# Mutating a minibinder against ribosomal silencing factor RsfS

The binder covered a patch of RsfS, from a Chloroflexota bacterium, where aromatic and aliphatic side chains from strands, helices and loops formed a hydrophobic surface with a largely acidic rim. The 94-residue starting design laid the second of its three helices across this patch, with its arginine-rich third helix at the edge. All structures and binding outcomes here were computed, not measured.

Target sequence: MNSYPPQSPTTSGAIGSIRAPNDACQETRPGVVNGPEGDAIRRLAHELARELAAKSADDVRLMEIAPISPIADYFVLATANTRLHMRGLVDTCRDLAPKGVHPRVEGRADDGWVLVDCGDLIVHLFLADPRRYYGIDELWGDARTLLHLV

Starting binder sequence: EEEEEEEERIEERVEEEIEEIERTRRELRPLIQEAERKIKDHPDPSDRREFQRILFRAHLFLTLFDIAARKDVKRIRRRFRRRFRRRKRRKKRR

The two are predicted to dock like this:
């Protein structure tokens, strides 16, 4: 049976519906979380992205999510080379998490991806094949990329 | 007095956002179950790969919605207040 990809609002539309609330905040410039707390989480997101790259993660991308979804202020995407490498990157995320935040690891490690929930920052770790084959980066095509370390 | 009305408005938006997250989870889960069933029923290799692509993305988003649903109301409220306060400060600076 040759299948056409399902075109359901939940598959594509619900993914797009993980967005910032559409209200008067749309009048402000997208993607800026202001104030001392916003500055701290922004600096942390950049530091974590650079540290993941320093630990040999590939294709590290920092994205500003706050304008499009209330789930987090930032996403960091990174590719791990092996499952063991992925565990080391998870440890790096735990080490750099803000004080008072207890990072939680979520996702489907058997499918080659995990997410580390650091509160206002969510780190997405993938093996290379799932990231490329499943088109992960395009899921957040509306988000502004702040840093891309290939 | 004005602060109390503003706080009520913020709380209403927080409740709306939580309800939208929960509604989306309720709608997404049955679609994932149907996709899993179709993979088992029709395991043509070409069709299986495309269904696996869709299912992988759906599970990723369900995980993100589960994360959102587990965040306590205080975190969601705080994020809304930060967005509201940022907007108010820009208006006051005028």
């Amino acid at each position: 049976m040759n299948s056409y990809p399902p075109q359901s609002p939940t598959t594509s539309g619900a993914i797009g519906s993980i967005r910032a609330p559409n209200d008067a905040c749309q009048e402000t410039r997208p993607g800026v979380v202001n104030g001392p707390e916003g500055d701290a989480i922004r600096r942390l997101a950049h530091e974590l992205a650079r540290e993941l790259a320093a630990k040999s993660a590939d294709d590290v991308r920092l994205m500003e999510i706050a304008p499009i979804s209330p789930i987090a202020d930032y996403f960091v995407l990174a590719t791990a080379n092996t499952r063991l490498h992925m565990r080391g990157l998870v440890d790096t995320c735990r080490d750099l998490a803000p004080k008072g935040v207890h990072p939680r690891v979520e996702g489907r490690a058997d499918d080659g991806w995990v997410l580390v929930d650091c509160g206002d920052l969510i780190v997405h770790l993938f093996l290379a094949d799932p990231r490329r084959y499943y088109g992960i980066d395009e899921l957040w095509g509306d988000a502004r990329t702040l840093l891309h370390l290939v | 007095e004005e602060e109390e009305e503003e706080e009520e408005r913020i709380e209403e938006r927080v409740e709306e956002e939580i309800e939208e997250i929960e509604r989306t989870r309720r709608e997404l889960r049955p679609l994932i179950q149907e996709a899993e069933r179709k993979i088992k029923d029709h395991p043509d290799p070409s069709d299986r790969r495309e269904f696996q692509r869709i299912l992988f993305r759906a599970h990723l988003f369900l995980t993100l919605f589960d994360i959102a649903a587990r965040k306590d109301v205080k975190r969601i409220r705080r994020r809304f207040r930060r967005r509201f306060r940022r907007r108010k400060r820009r208006k006051k600076r005028r």

Each variant was made by mutating the incumbent, the best binder design up to that point.

## 1. Position 71

K to R at position 71: predicted binding improved greatly over the starting design. In this binder loop, lysine had hydrogen-bonded to the backbone of target I71 and G119. Arginine kept the G119 bond and added a salt bridge to target D117, suggesting that its broad guanidinium group could serve both partners, though the pose also shifted. This variant became the incumbent.

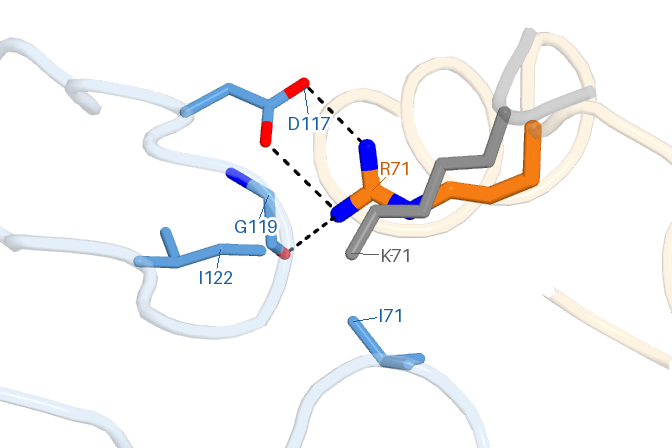
K to R at position 71 beside target I71, D117, G119 and I122, with the old side chain gray, the new one orange and target residues blue. Throughout, dashed lines are the polar contacts of just the one model drawn; a bond that most other predictions lack is treated as absent in the text.

## 2. Positions 17 and 67

For E to T at position 17 with I to T at position 67, the verdict was a large predicted loss. Binder E17 had rested against target P70, and binder I67 against target E106, D117 and I122. The variant could not be placed reliably. The smaller, polar threonine may have filled the space at 67 poorly, but either mutation could have been responsible.

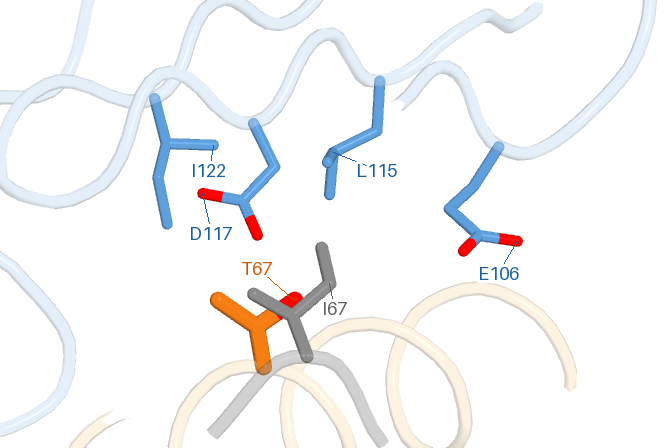
I to T at position 67, with target E106, L115, D117 and I122.

## 3. Position 47

In short, D to S at position 47 was predicted to be far worse. The aspartate, in helix 2, had no stable target contact in the incumbent, yet replacing it left no dependable model of the complex. The contacts did not explain this.

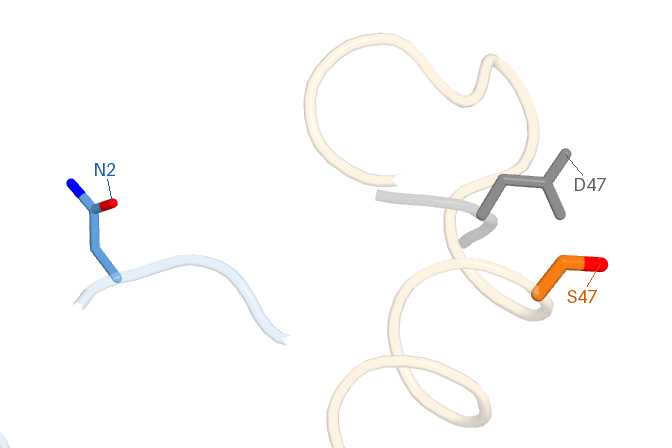
D to S at position 47, with target N2.

## 4. Position 20

The variant with E to K at position 20 was predicted to bind worse. Neither side chain engaged the target steadily, so the charge reversal probably acted indirectly. The pose moved, separating binder E17, F65 and I67 from target P70, I71 and I122, respectively.

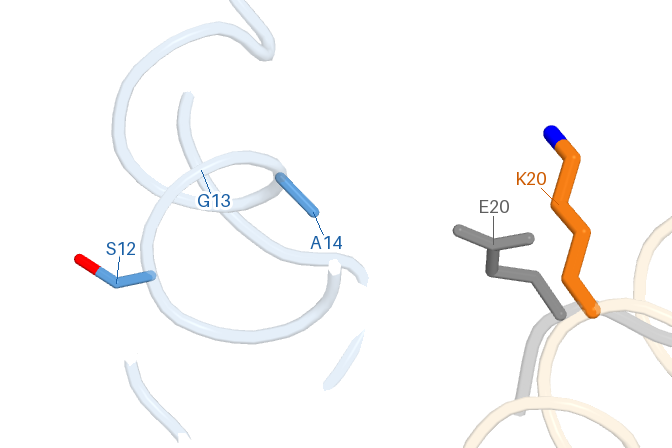
E to K at position 20, with target S12, G13 and A14.

## 5. Positions 20 and 27

E to Q at position 20 with E to I at position 27: computed binding deteriorated versus the incumbent. Neither helix 1 position held a lasting target contact before or after. The binder shifted and its R79 gained a salt bridge to target D120, which left the loss unexplained.

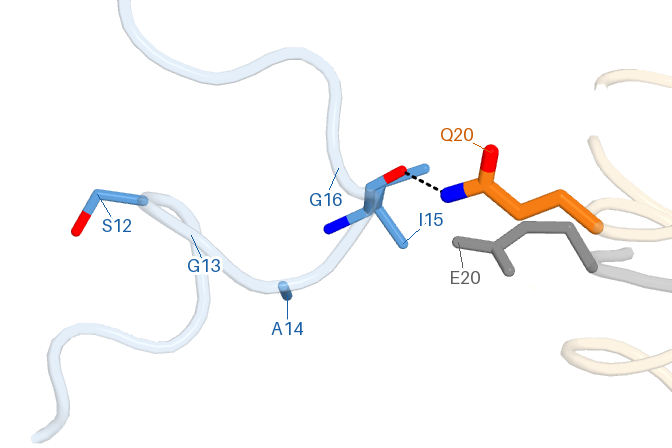
E to Q at position 20, with target S12 through G16.

## 6. Position 60

The predicted verdict on L to E at position 60 was a heavy loss. Leucine had packed from helix 2 onto target W113 and L115, and with glutamate no credible pose emerged. Burying a carboxylate against these hydrophobic strand residues was probably too costly.

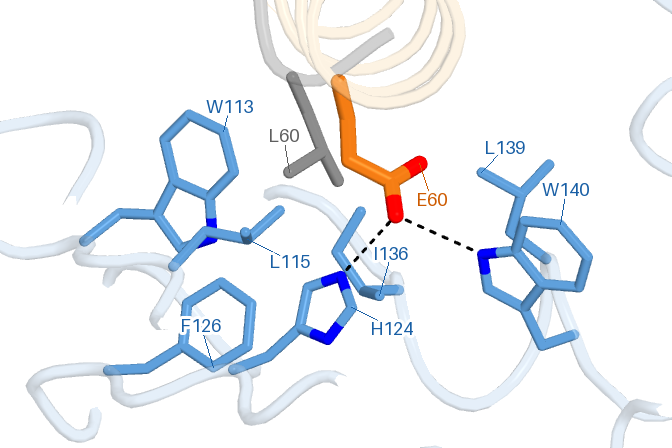
L to E at position 60, with target residues including W113, L115 and W140.

## 7. Positions 17 and 70

E to L at position 17 with R to K at position 70 came out far worse in the prediction. Leucine preserved the contact with target P70. Binder R70 had lain against target R104, despite their like charges, and formed a salt bridge with target E106; lysine hardly reached either. That loss was a plausible cause, but the pose shifted and the mutations were not tested separately.

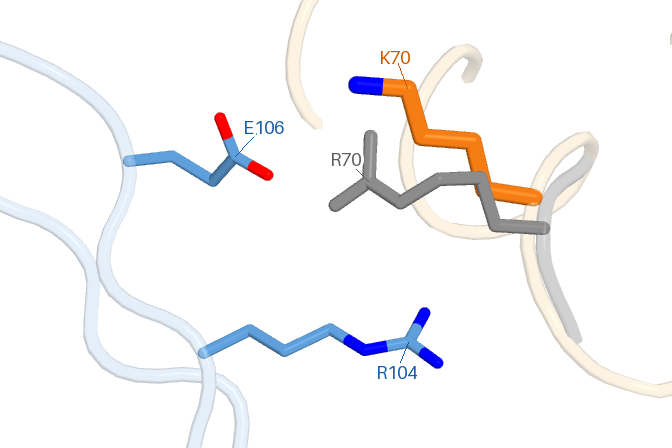
R to K at position 70, with target R104 and E106 and the old binder laid onto the new pose.

## 8. Position 57

The variant with R to I at position 57 was predicted to bind better. Arginine, on helix 2, had hydrogen-bonded to the backbone of target Y134 and G135, paired with target E138 and touched target L139. Isoleucine kept only the L139 contact, in a shifted pose. A compact nonpolar group may have suited this spot better than a charge that had to shed water. The mutation was carried forward.

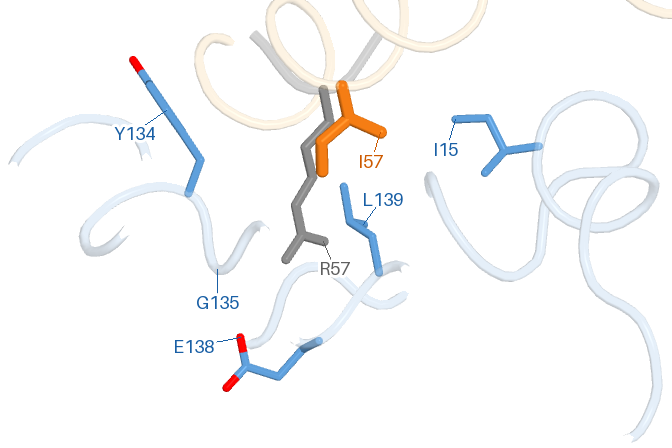
R to I at position 57, with target I15, Y134, G135, E138 and L139.

## 9. Positions 52 and 56

Q to A at position 52 with F to L at position 56: modelled binding deteriorated sharply, and the binder's placement became uncertain. Binder Q52 had only grazed target Y134, whereas binder F56 had nestled among target W113, F126, P130, Y134 and I136. Removing the ring from this aromatic pocket seemed the likelier cause, although it was not isolated.

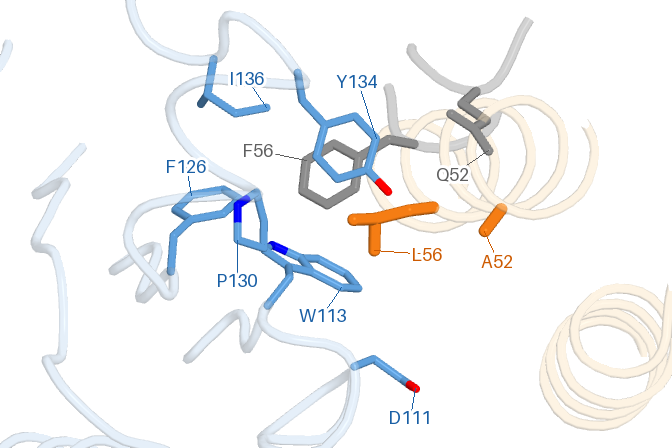
F to L at position 56 and Q to A at position 52, with target residues including W113, F126 and Y134.

## 10. Positions 42 and 80

For H to T at position 42 with F to V at position 80, the verdict was a predicted gain. Neither position, in a loop and helix 3 respectively, touched the target consistently before or after. Binder R78 gained a salt bridge to target E37, a possible indirect benefit that could not be assigned to either mutation. Both entered the incumbent.

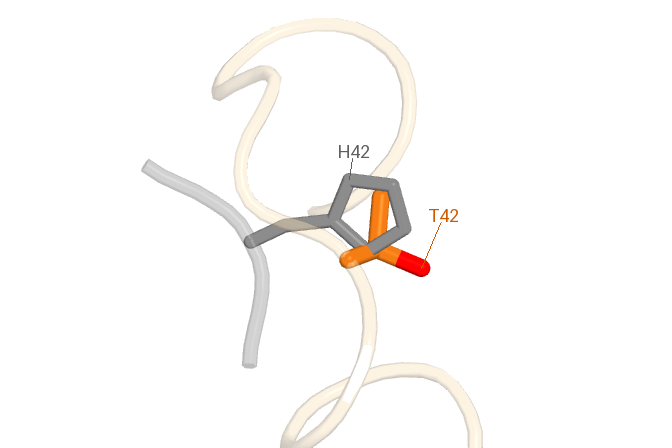
H to T at position 42, with no target residue near enough to draw.

## 11. Positions 13 and 67

In a word, the prediction for R to E at position 13 with I to V at position 67 was worse. Position 13 had no steady partner either way. Valine at 67 still met target D117 but lost target E106 and I122. Its shorter reach may have mattered, though the second mutation and a shifted pose clouded that reading.

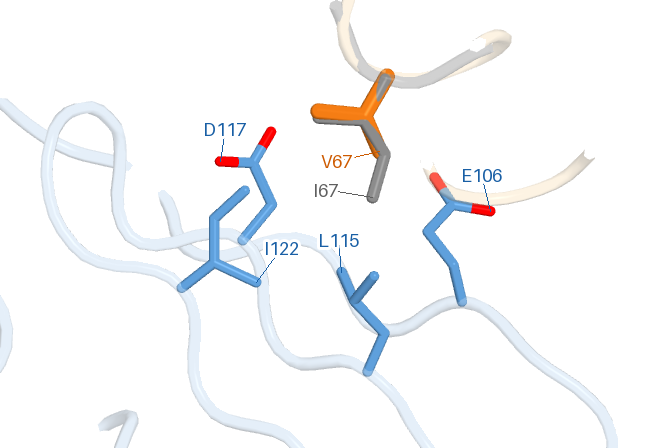
I to V at position 67, with target E106, L115, D117 and I122.

## 12. Position 60

The variant with L to I at position 60 was expected to bind about as well as the incumbent. As the pose adjusted, isoleucine kept target W113 and exchanged target L115 for F126 and W140. Given the glutamate result, hydrophobicity appeared to matter more here than exact branching. Leucine was retained.

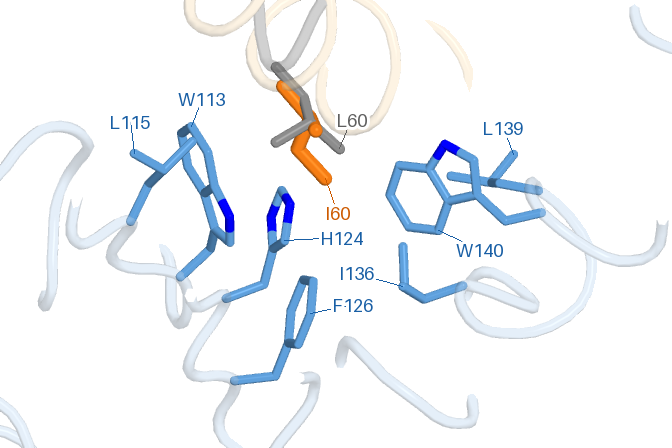
L to I at position 60, with target residues including W113, L115, F126 and W140.

## 13. Position 52

Q to N at position 52: predicted binding held steady. Both amides merely brushed target Y134, so shortening the side chain probably sacrificed little. Binder H59 picked up a contact with target R108, but the incumbent stayed.

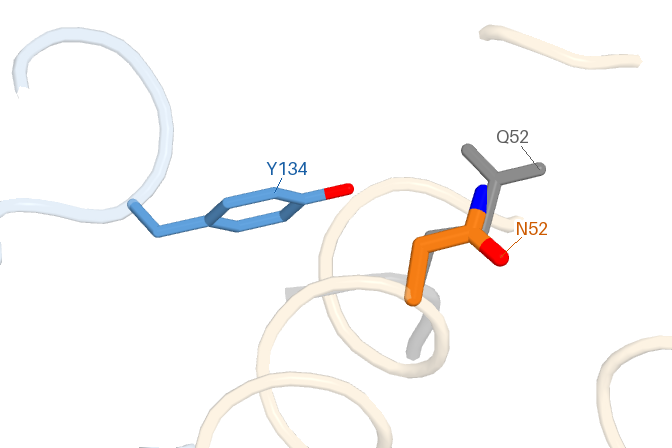
Q to N at position 52, with target Y134.

## 14. Position 86

The computed verdict on R to G at position 86 was neutral. Arginine's contact with target N34 disappeared, while binder R83 engaged target A66 and binder R87 met target R29. These helix 3 neighbors may have compensated. The mutation was not kept.

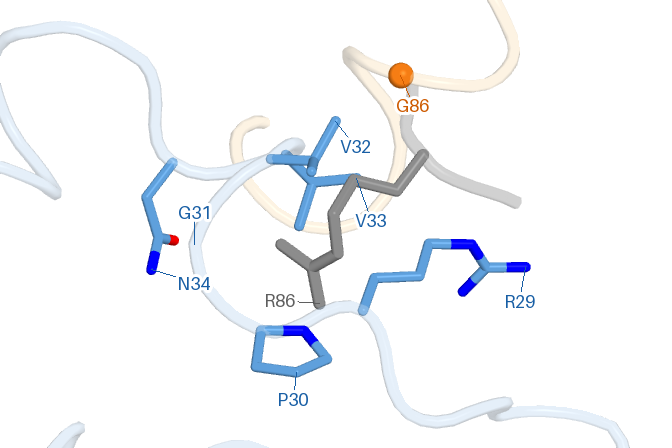
R to G at position 86, with target R29 through N34.

## 15. Position 79

R to H at position 79 amounted to a predicted draw. Histidine kept the hydrogen bond to the backbone of target A66, but lost the one to target S69 and the salt bridge to target D73. In the shifted pose it lay along target I68, S69 and P70, perhaps offsetting those losses. Arginine stayed.

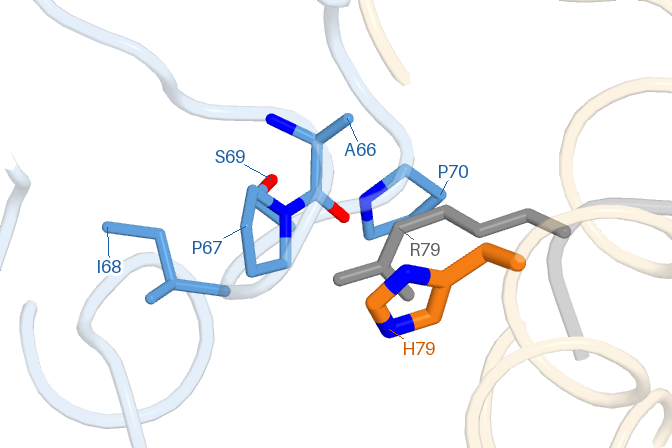
R to H at position 79, with target A66 through P70 and the old binder laid onto the new pose.

## 16. Position 64

The variant with L to G at position 64 was predicted to bind far worse. Leucine had filled a pocket lined by target I71, F75, L115, I122, H124 and W140, and without it no trustworthy pose was found. Glycine probably left the pocket empty and may also have loosened helix 2.

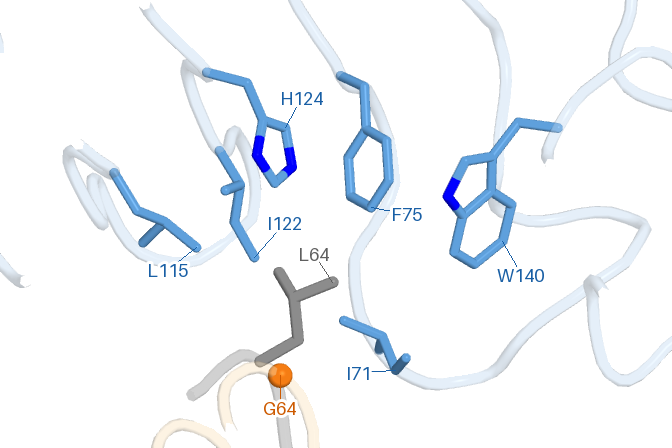
L to G at position 64, with target I71, F75, L115, I122, H124 and W140.

## 17. Position 68

A to L at position 68: predicted binding deteriorated. Alanine had scarcely reached target I71, while leucine pressed against target P70 and I71. However, binder F65 lost target I71, and binder R78 lost its salt bridge to target E37. The added bulk may have displaced more useful contacts.

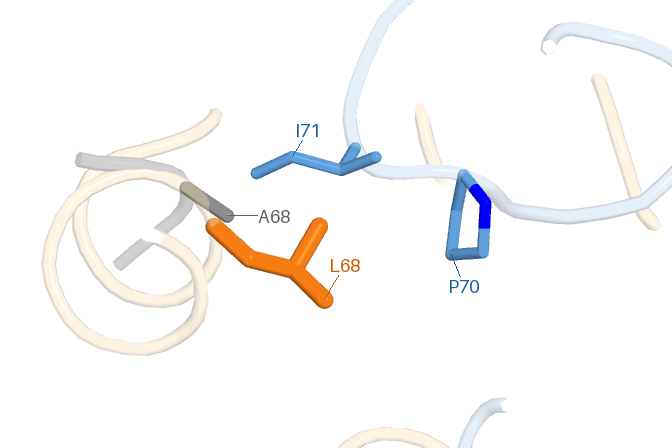
A to L at position 68, with target P70 and I71.

## The final design

Variant 10 was the overall best, with a confidently modelled interface and far better predicted binding than the start. It carried K to R at position 71, R to I at 57, H to T at 42 and F to V at 80.

Final binder sequence: EEEEEEEERIEERVEEEIEEIERTRRELRPLIQEAERKIKDTPDPSDRREFQRILFIAHLFLTLFDIAARRDVKRIRRRVRRRFRRRKRRKKRR

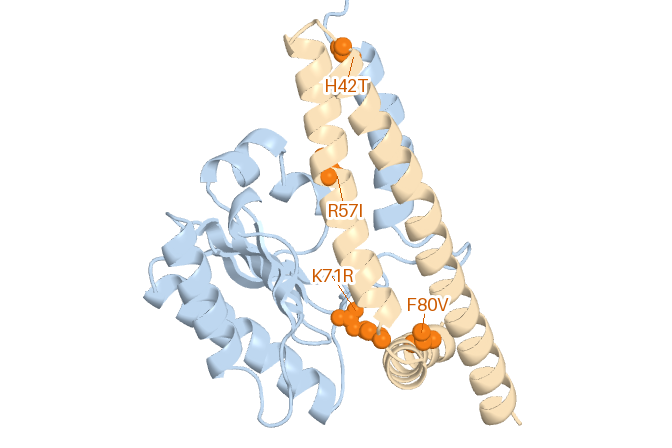
The final complex, with the target pale blue, the binder pale orange and side chains that differ from the start as orange spheres.

## What the predictions favored

The predictions favored a hydrophobic face on binder helix 2: leucine at 64, leucine or isoleucine at 60, and isoleucine over arginine at 57. Phenylalanine at 56 and isoleucine at 67 also looked preferable, though only from paired mutations. Binder F61, T63 and F65 completed this face but were never varied.

At the acidic rim, the models favored arginine at 71, reaching target D117, and less certainly at 70, reaching target E106. The binder's arginines at 79 and 86 tolerated the replacements tried, as did its Q52.

The changes to avoid, as predicted, were a negative charge at 60, glycine at 64 and a bulky residue at 68. Variants replacing binder D47 or E20 also fared worse, so a position without a steady target contact was not necessarily free to change.